# Reshaping a nanobody against a DUF3303 protein

The target was a DUF3303 domain-containing protein from Pseudomonadaceae.

Target sequence: MLINGIEYRIQFASDVNPRDGLGLECWADNVPILEIFRDDRNQRYVVNLFQQDVPLEILEALIPTARKELGDFMP

Starting nanobody, numbered sequentially along the chain: QLQLVESGGGLVQAGGSMRLSCAASGSVDSQFAGWHRQAPGKQRELVAAILKGKIGYDDSVKGRFTISRDNTKNTVYLQMNSLKVEDTAVYYCARLDRSDESYFYWGQGTQVTVSS

Computed backbone of the complex, before any changes:
Amino acid sequence: MLINGIEYRIQFASDVNPRDGLGLECWADNVPILEIFRDDRNQRYVVNLFQQDVPLEILEALIPTARKELGDFMP
Amino acid sequence: QLQLVESGGGLVQAGGSMRLSCAASGSVDSQFAGWHRQAPGKQRELVAAILKGKIGYDDSVKGRFTISRDNTKNTVYLQMNSLKVEDTAVYYCARLDRSDESYFYWGQGTQVTVSS
Repeated sequence: MLINGIEYRIQFASDVNPRDGLGLECWADNVPILEIFRDDRNQRYVVNLFQQDVPLEILEALIPTARKELGDFMP
Repeated sequence: QLQLVESGGGLVQAGGSMRLSCAASGSVDSQFAGWHRQAPGKQRELVAAILKGKIGYDDSVKGRFTISRDNTKNTVYLQMNSLKVEDTAVYYCARLDRSDESYFYWGQGTQVTVSS
């Protein structure tokens, strides 16, 4: 996925034990940048940042995809 | 409150090896563990990470550094081999808190100095 001329890798990954949910992961080259996580246990969406200074435009570009692809909470 | 304590840093000759440890006191999310470093005059950078079983390394350390963890001891490790002078930095362990708010926590850091 190209954001502001920089290529990012987008992945979807389920999470069981200790979290339950589905995450959209953003990777720059070989390290993770952030995760938008559908937390089914707590029935909420959260953002986890894995680097100190993540540019806001990365998150803004991913929100539409996250809303579309992560979908409704699971019981 | 989550507390992370890094240990194992020190002075090492170029080409040498060193293992860093990061012990967590408190509830940690088992899905993310990372090592960051900050060299003098540079920004802190993520050099090794485990996310949901997937392991990634920055190109500058790939093949030389190995991240691992022992969930039974609530500890994450960084094995550093073939150390170079440019690996000199303060190394910080990072974990997520398992509380109701997914918080990103850092330790106090451990100094690694690689002499030529």

All structures and binding effects here were computed, and would need experiments to confirm them.

## Round 1: Q31→M

With Q31→M in CDR1, the binder was predicted to bind more readily, and the variant became the incumbent. Glutamine had hydrogen-bonded to target D15 and the N17 backbone. Methionine gave up those bonds and lay against target R19 and F50, suggesting that nonpolar packing was worth more in this setting.

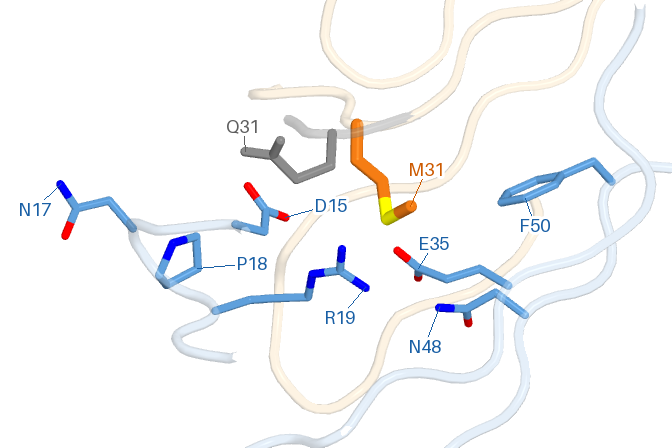
Q31→M near target D15, N17, R19 and F50, with the old side chain gray, the new one orange and target residues blue. The close-ups each come from a single predicted structure, whose polar contacts are dashed; the description keeps to bonds found in a majority of the models.

## Round 2: K54→R and Y103→N

Against the incumbent, K54→R in CDR2 with Y103→N in CDR3 raised predicted affinity, and both were kept. Lysine had rested on target W27, whereas arginine formed a salt bridge with target E25. Position 103 made no lasting contact either way, so the bridge was a plausible explanation, though neither mutation was tested alone.

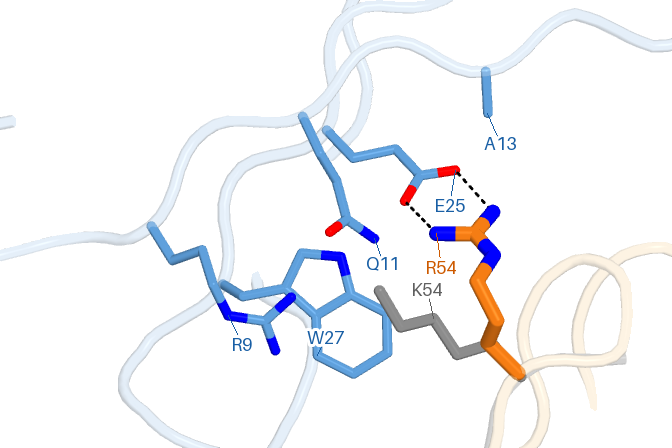
K54→R beside target E25 and W27.

## Round 3: R54→A and L96→S

R54→A with L96→S in CDR3 made a far looser binder in the predictions, so the incumbent stayed. Alanine lost the bridge to target E25, and serine lost leucine's packing against target N48. Either shortened side chain could have been responsible.

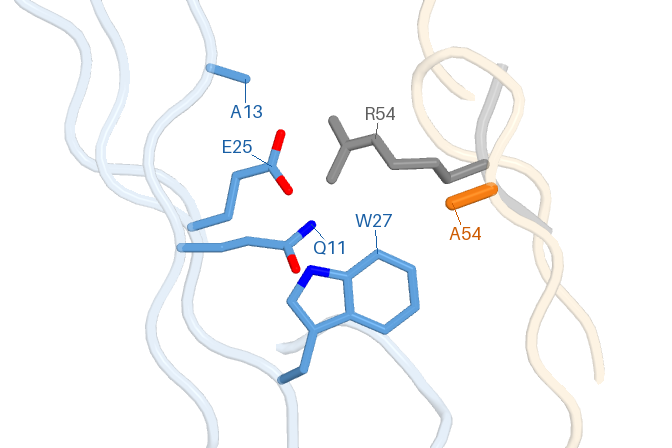
R54→A beside target E25 and W27.

## Round 4: L51→E and Y57→L

The CDR2 variant carrying L51→E and Y57→L was predicted to bind far less tightly and was dropped. L51 had nestled among target E25, W27, P32 and F50, while Y57 shared a backbone hydrogen bond with target N30. The variant could not be placed reliably, so repulsion between the new glutamate and target E25 remained a conjecture.

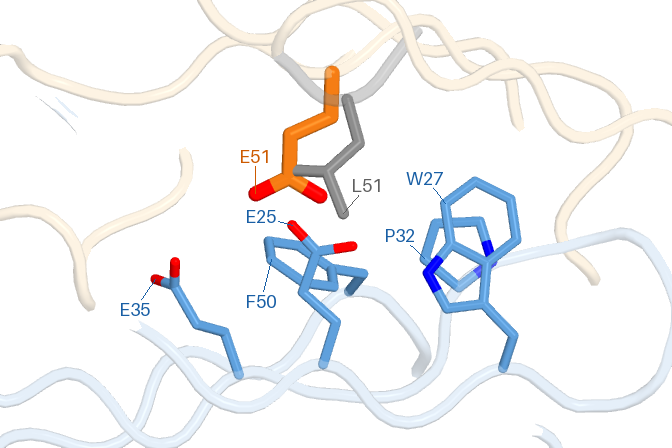
L51→E, laid onto the earlier design's pose, among target E25, W27, P32 and F50.

## Round 5: M31→Q

M31→Q left the binder's modelled hold looser, and methionine stayed. Glutamine touched target D15 but gave up the packing on target R19 and F50, consistent with round 1.

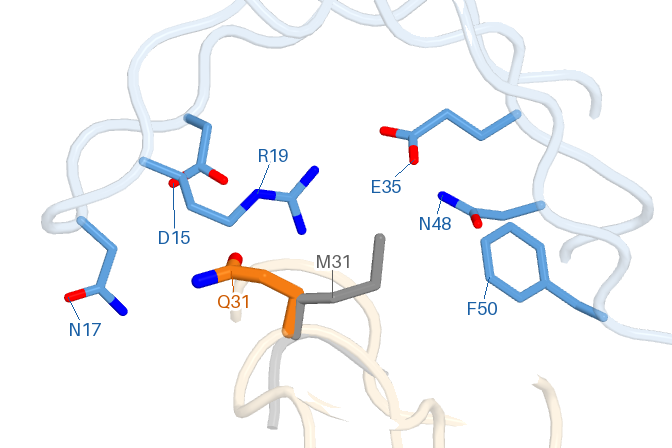
M31→Q near target D15, R19 and F50.

## Round 6: L51→W and D100→T

Carrying L51→W and the CDR3 mutation D100→T, the binder was expected to bind far less readily, and neither was kept. No dependable pose emerged. Tryptophan may have been too bulky for leucine's site, while threonine could not have preserved the salt bridge from D100 to target R41.

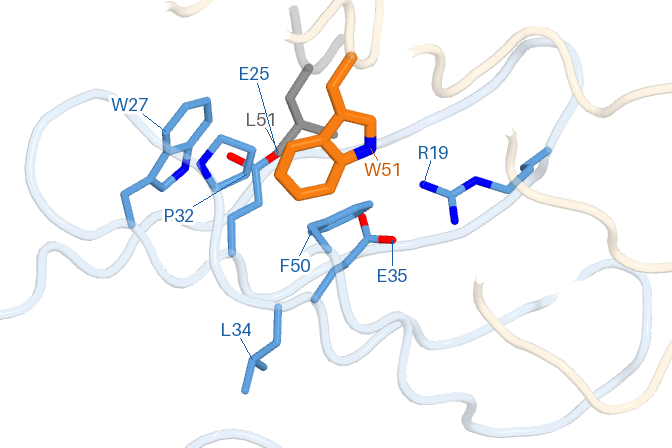
L51→W among target E25, W27, P32 and F50.

## Round 7: L51→I

On its own, L51→I sharply lowered predicted affinity, so leucine remained. Isoleucine still met target W27, P32 and F50 but no longer E25, and binder L46 lost contact with target V31. Such a large penalty for moving a branch closer to the backbone suggested that this site was sensitive to shape as well as hydrophobicity.

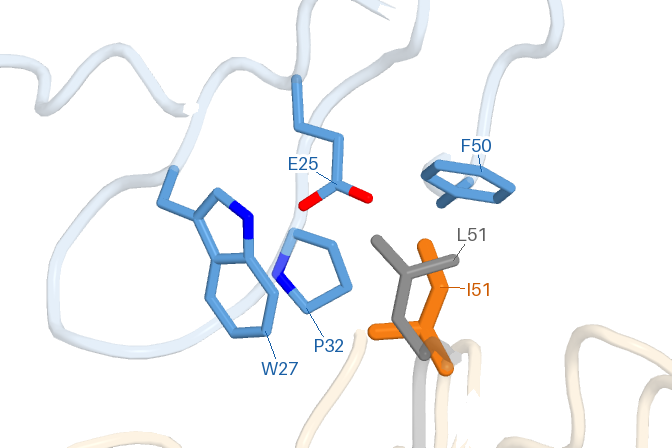
L51→I among target E25, W27, P32 and F50.

## Round 8: D58→I

D58→I in CDR2 was computed to make a tighter binder, which became the incumbent. Aspartate had only grazed target V31, whereas isoleucine packed against it. A hydrocarbon side chain probably suited that valine better than a charged group that prefers water.

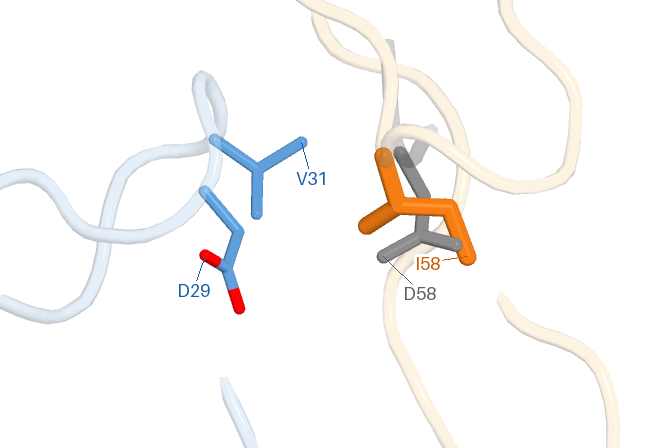
D58→I beside target D29 and V31.

## Round 9: D29→N and M31→Q

The CDR1 variant with D29→N and M31→Q was predicted to bind less tightly and was set aside. N29 reached target P18, where aspartate had made no stable contact. Q31 touched target D15 and bonded to the N17 backbone, but these gains apparently did not repay the loss of methionine's packing on target R19 and F50.

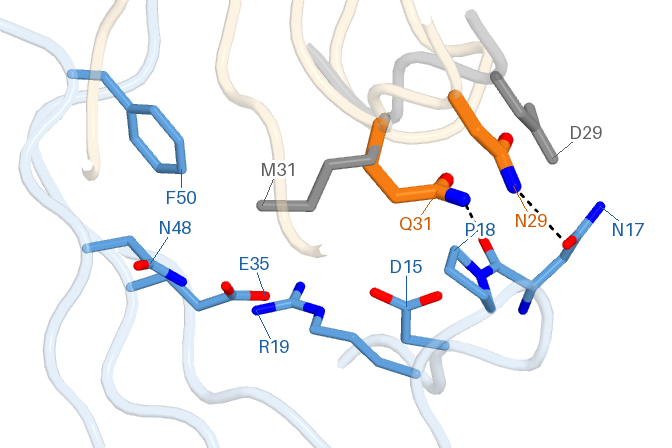
M31→Q and D29→N near target D15, N17, P18, R19 and F50.

## Round 10: D29→N and E101→G

D29→N with E101→G in CDR3 tightened the modelled hold, and both were carried forward. Neither acid had made a steady contact, and their replacements only brushed the target, N29 at D20 and G101 at D39 and N42. Meanwhile, binder M31 shifted from target R19 and F50 to D15 and V16. Shedding negative charge near an acidic surface may have helped, as may glycine's flexibility.

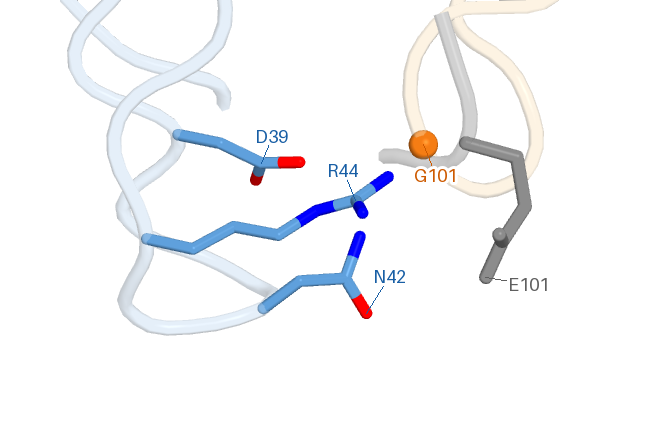
E101→G near target D39, N42 and R44, with the old binder laid onto the new pose.

## Round 11: R98→Y

With R98→Y in CDR3, the binder was predicted to bind far less readily, and the incumbent stood. Arginine had formed salt bridges with target D15 and E35 while leaning on F37. Tyrosine lay against target P18 and R19 instead, probably a poor exchange for that charge pairing.

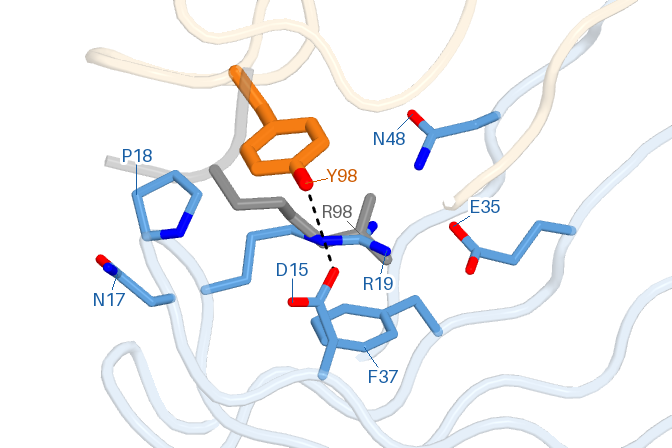
R98→Y near target D15, P18, R19, E35 and F37.

## Round 12: N29→D and S99→Y

Relative to the incumbent, N29→D with S99→Y in CDR3 lowered computed affinity, and both were discarded. Serine had skimmed target R41, whereas tyrosine packed against target P18. Position 29 traded a faint contact with target D20 for one with N17, and binder M31 swung back to target R19 and F50. The restored charge or the added bulk could have been the cost.

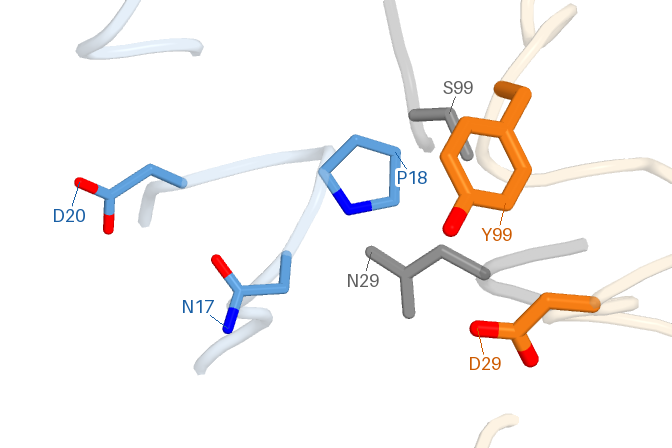
S99→Y and N29→D near target N17, P18 and D20.

## Round 13: S99→E and G101→R

S99→E with G101→R was predicted to make a looser binder, so neither was adopted. Both replaced glancing contacts with salt bridges, E99 to target R41 and R101 to target D15 and E35. However, binder K52 lost its bridge to target D15, and binder R98 its bridge to target E35. The new arginine may have competed for acids that already had partners.

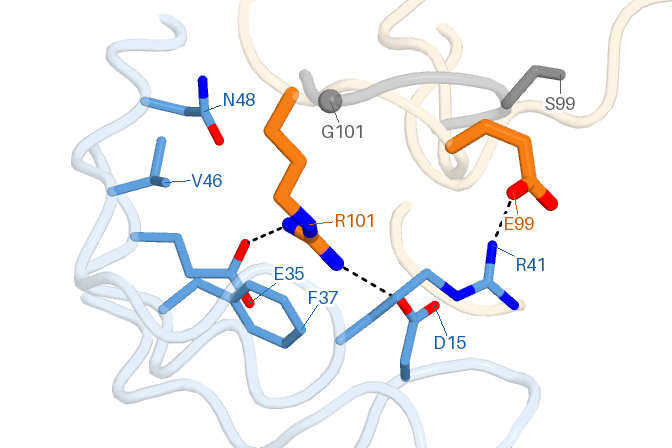
G101→R and S99→E near target D15, E35 and R41, with the old binder laid onto the new pose.

## Round 14: M31→Q

The M31→Q variant was predicted to bind more tightly than the incumbent and replaced it. Glutamine preserved methionine's packing on target D15 and V16 and added a hydrogen bond to the V16 backbone, while binder N29 bonded to target D20.

Methionine had already left target R19 and F50, so replacing it probably cost less than before. This design differed from the round 9 variant only by G101, which tied the changed outcome to that mutation in another loop.

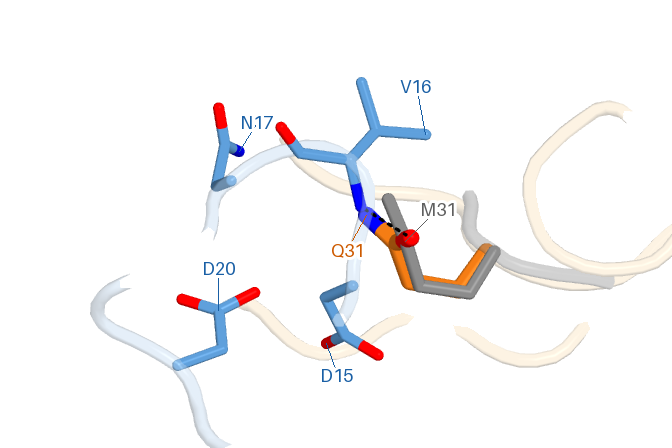
M31→Q near target D15, V16, N17 and D20.

## Round 15: R98→P

R98→P left the predicted hold far looser, and arginine was retained. Proline only grazed target P18, losing the bridges to target D15 and E35 and the packing on D20 and F37. As with tyrosine, the missing charge was a likely cause, perhaps compounded by proline's rigid backbone.

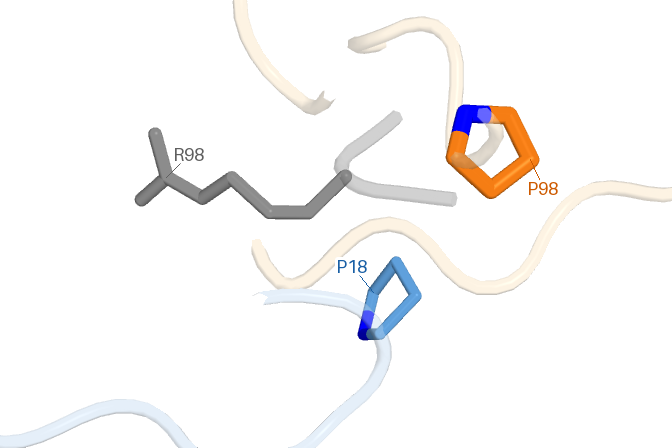
R98→P near target P18, with the old binder laid onto the new pose.

## Round 16: K52→S and G101→Y

With K52→S in CDR2 and G101→Y, the binder was expected to bind far less readily, and the incumbent remained. Lysine had bridged target D15, E25 and E35 and bonded to the A13 backbone. Serine managed only a hydrogen bond to target E25, while Y101 settled against target R19. The lost charge network probably mattered, although replacing glycine may also have contributed.

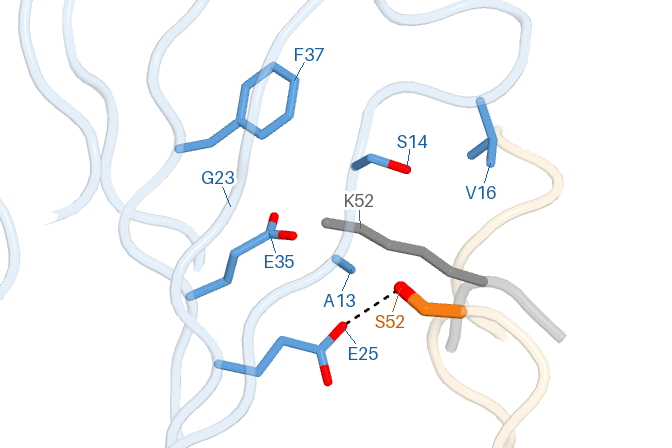
K52→S near target A13, S14, E25 and E35.

## What the predictions favored

The best design came from round 14 and was predicted to bind far better than the start. It carried D29→N, K54→R, D58→I, E101→G and Y103→N, with position 31 back at glutamine.

Final sequence: QLQLVESGGGLVQAGGSMRLSCAASGSVNSQFAGWHRQAPGKQRELVAAILKGRIGYIDSVKGRFTISRDNTKNTVYLQMNSLKVEDTAVYYCARLDRSDGSNFYWGQGTQVTVSS

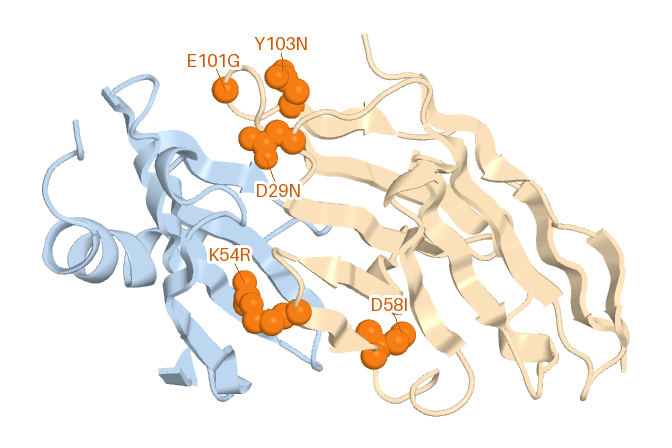
The final complex, with the target pale blue, the binder pale orange and side chains that differ from the start as orange spheres.

The predictions favored long, positive side chains facing the target's acids: binder K52 and R98 at target D15 and E35, and binder K52 and R54 at target E25. The evidence was clearest for R98, the only one of these mutated alone.

The target's nonpolar surface at W27, V31, P32 and F50 favored well-fitted hydrophobic partners, particularly binder L51 and I58, alongside F32, L46, L96 and F104. Binder H36 and Y57 added hydrogen bonds to the target backbone. Near the target's D15 to D20 stretch, the preferred combination was neutral amides at binder positions 29 and 31, provided position 101 was glycine. With E101, designs carrying M31 fared better.

The predictions argued against reshaping binder L51, removing the positive charges at 52, 54 or 98, restoring the acids at 58 or 101, and adding salt bridges that displaced existing ones.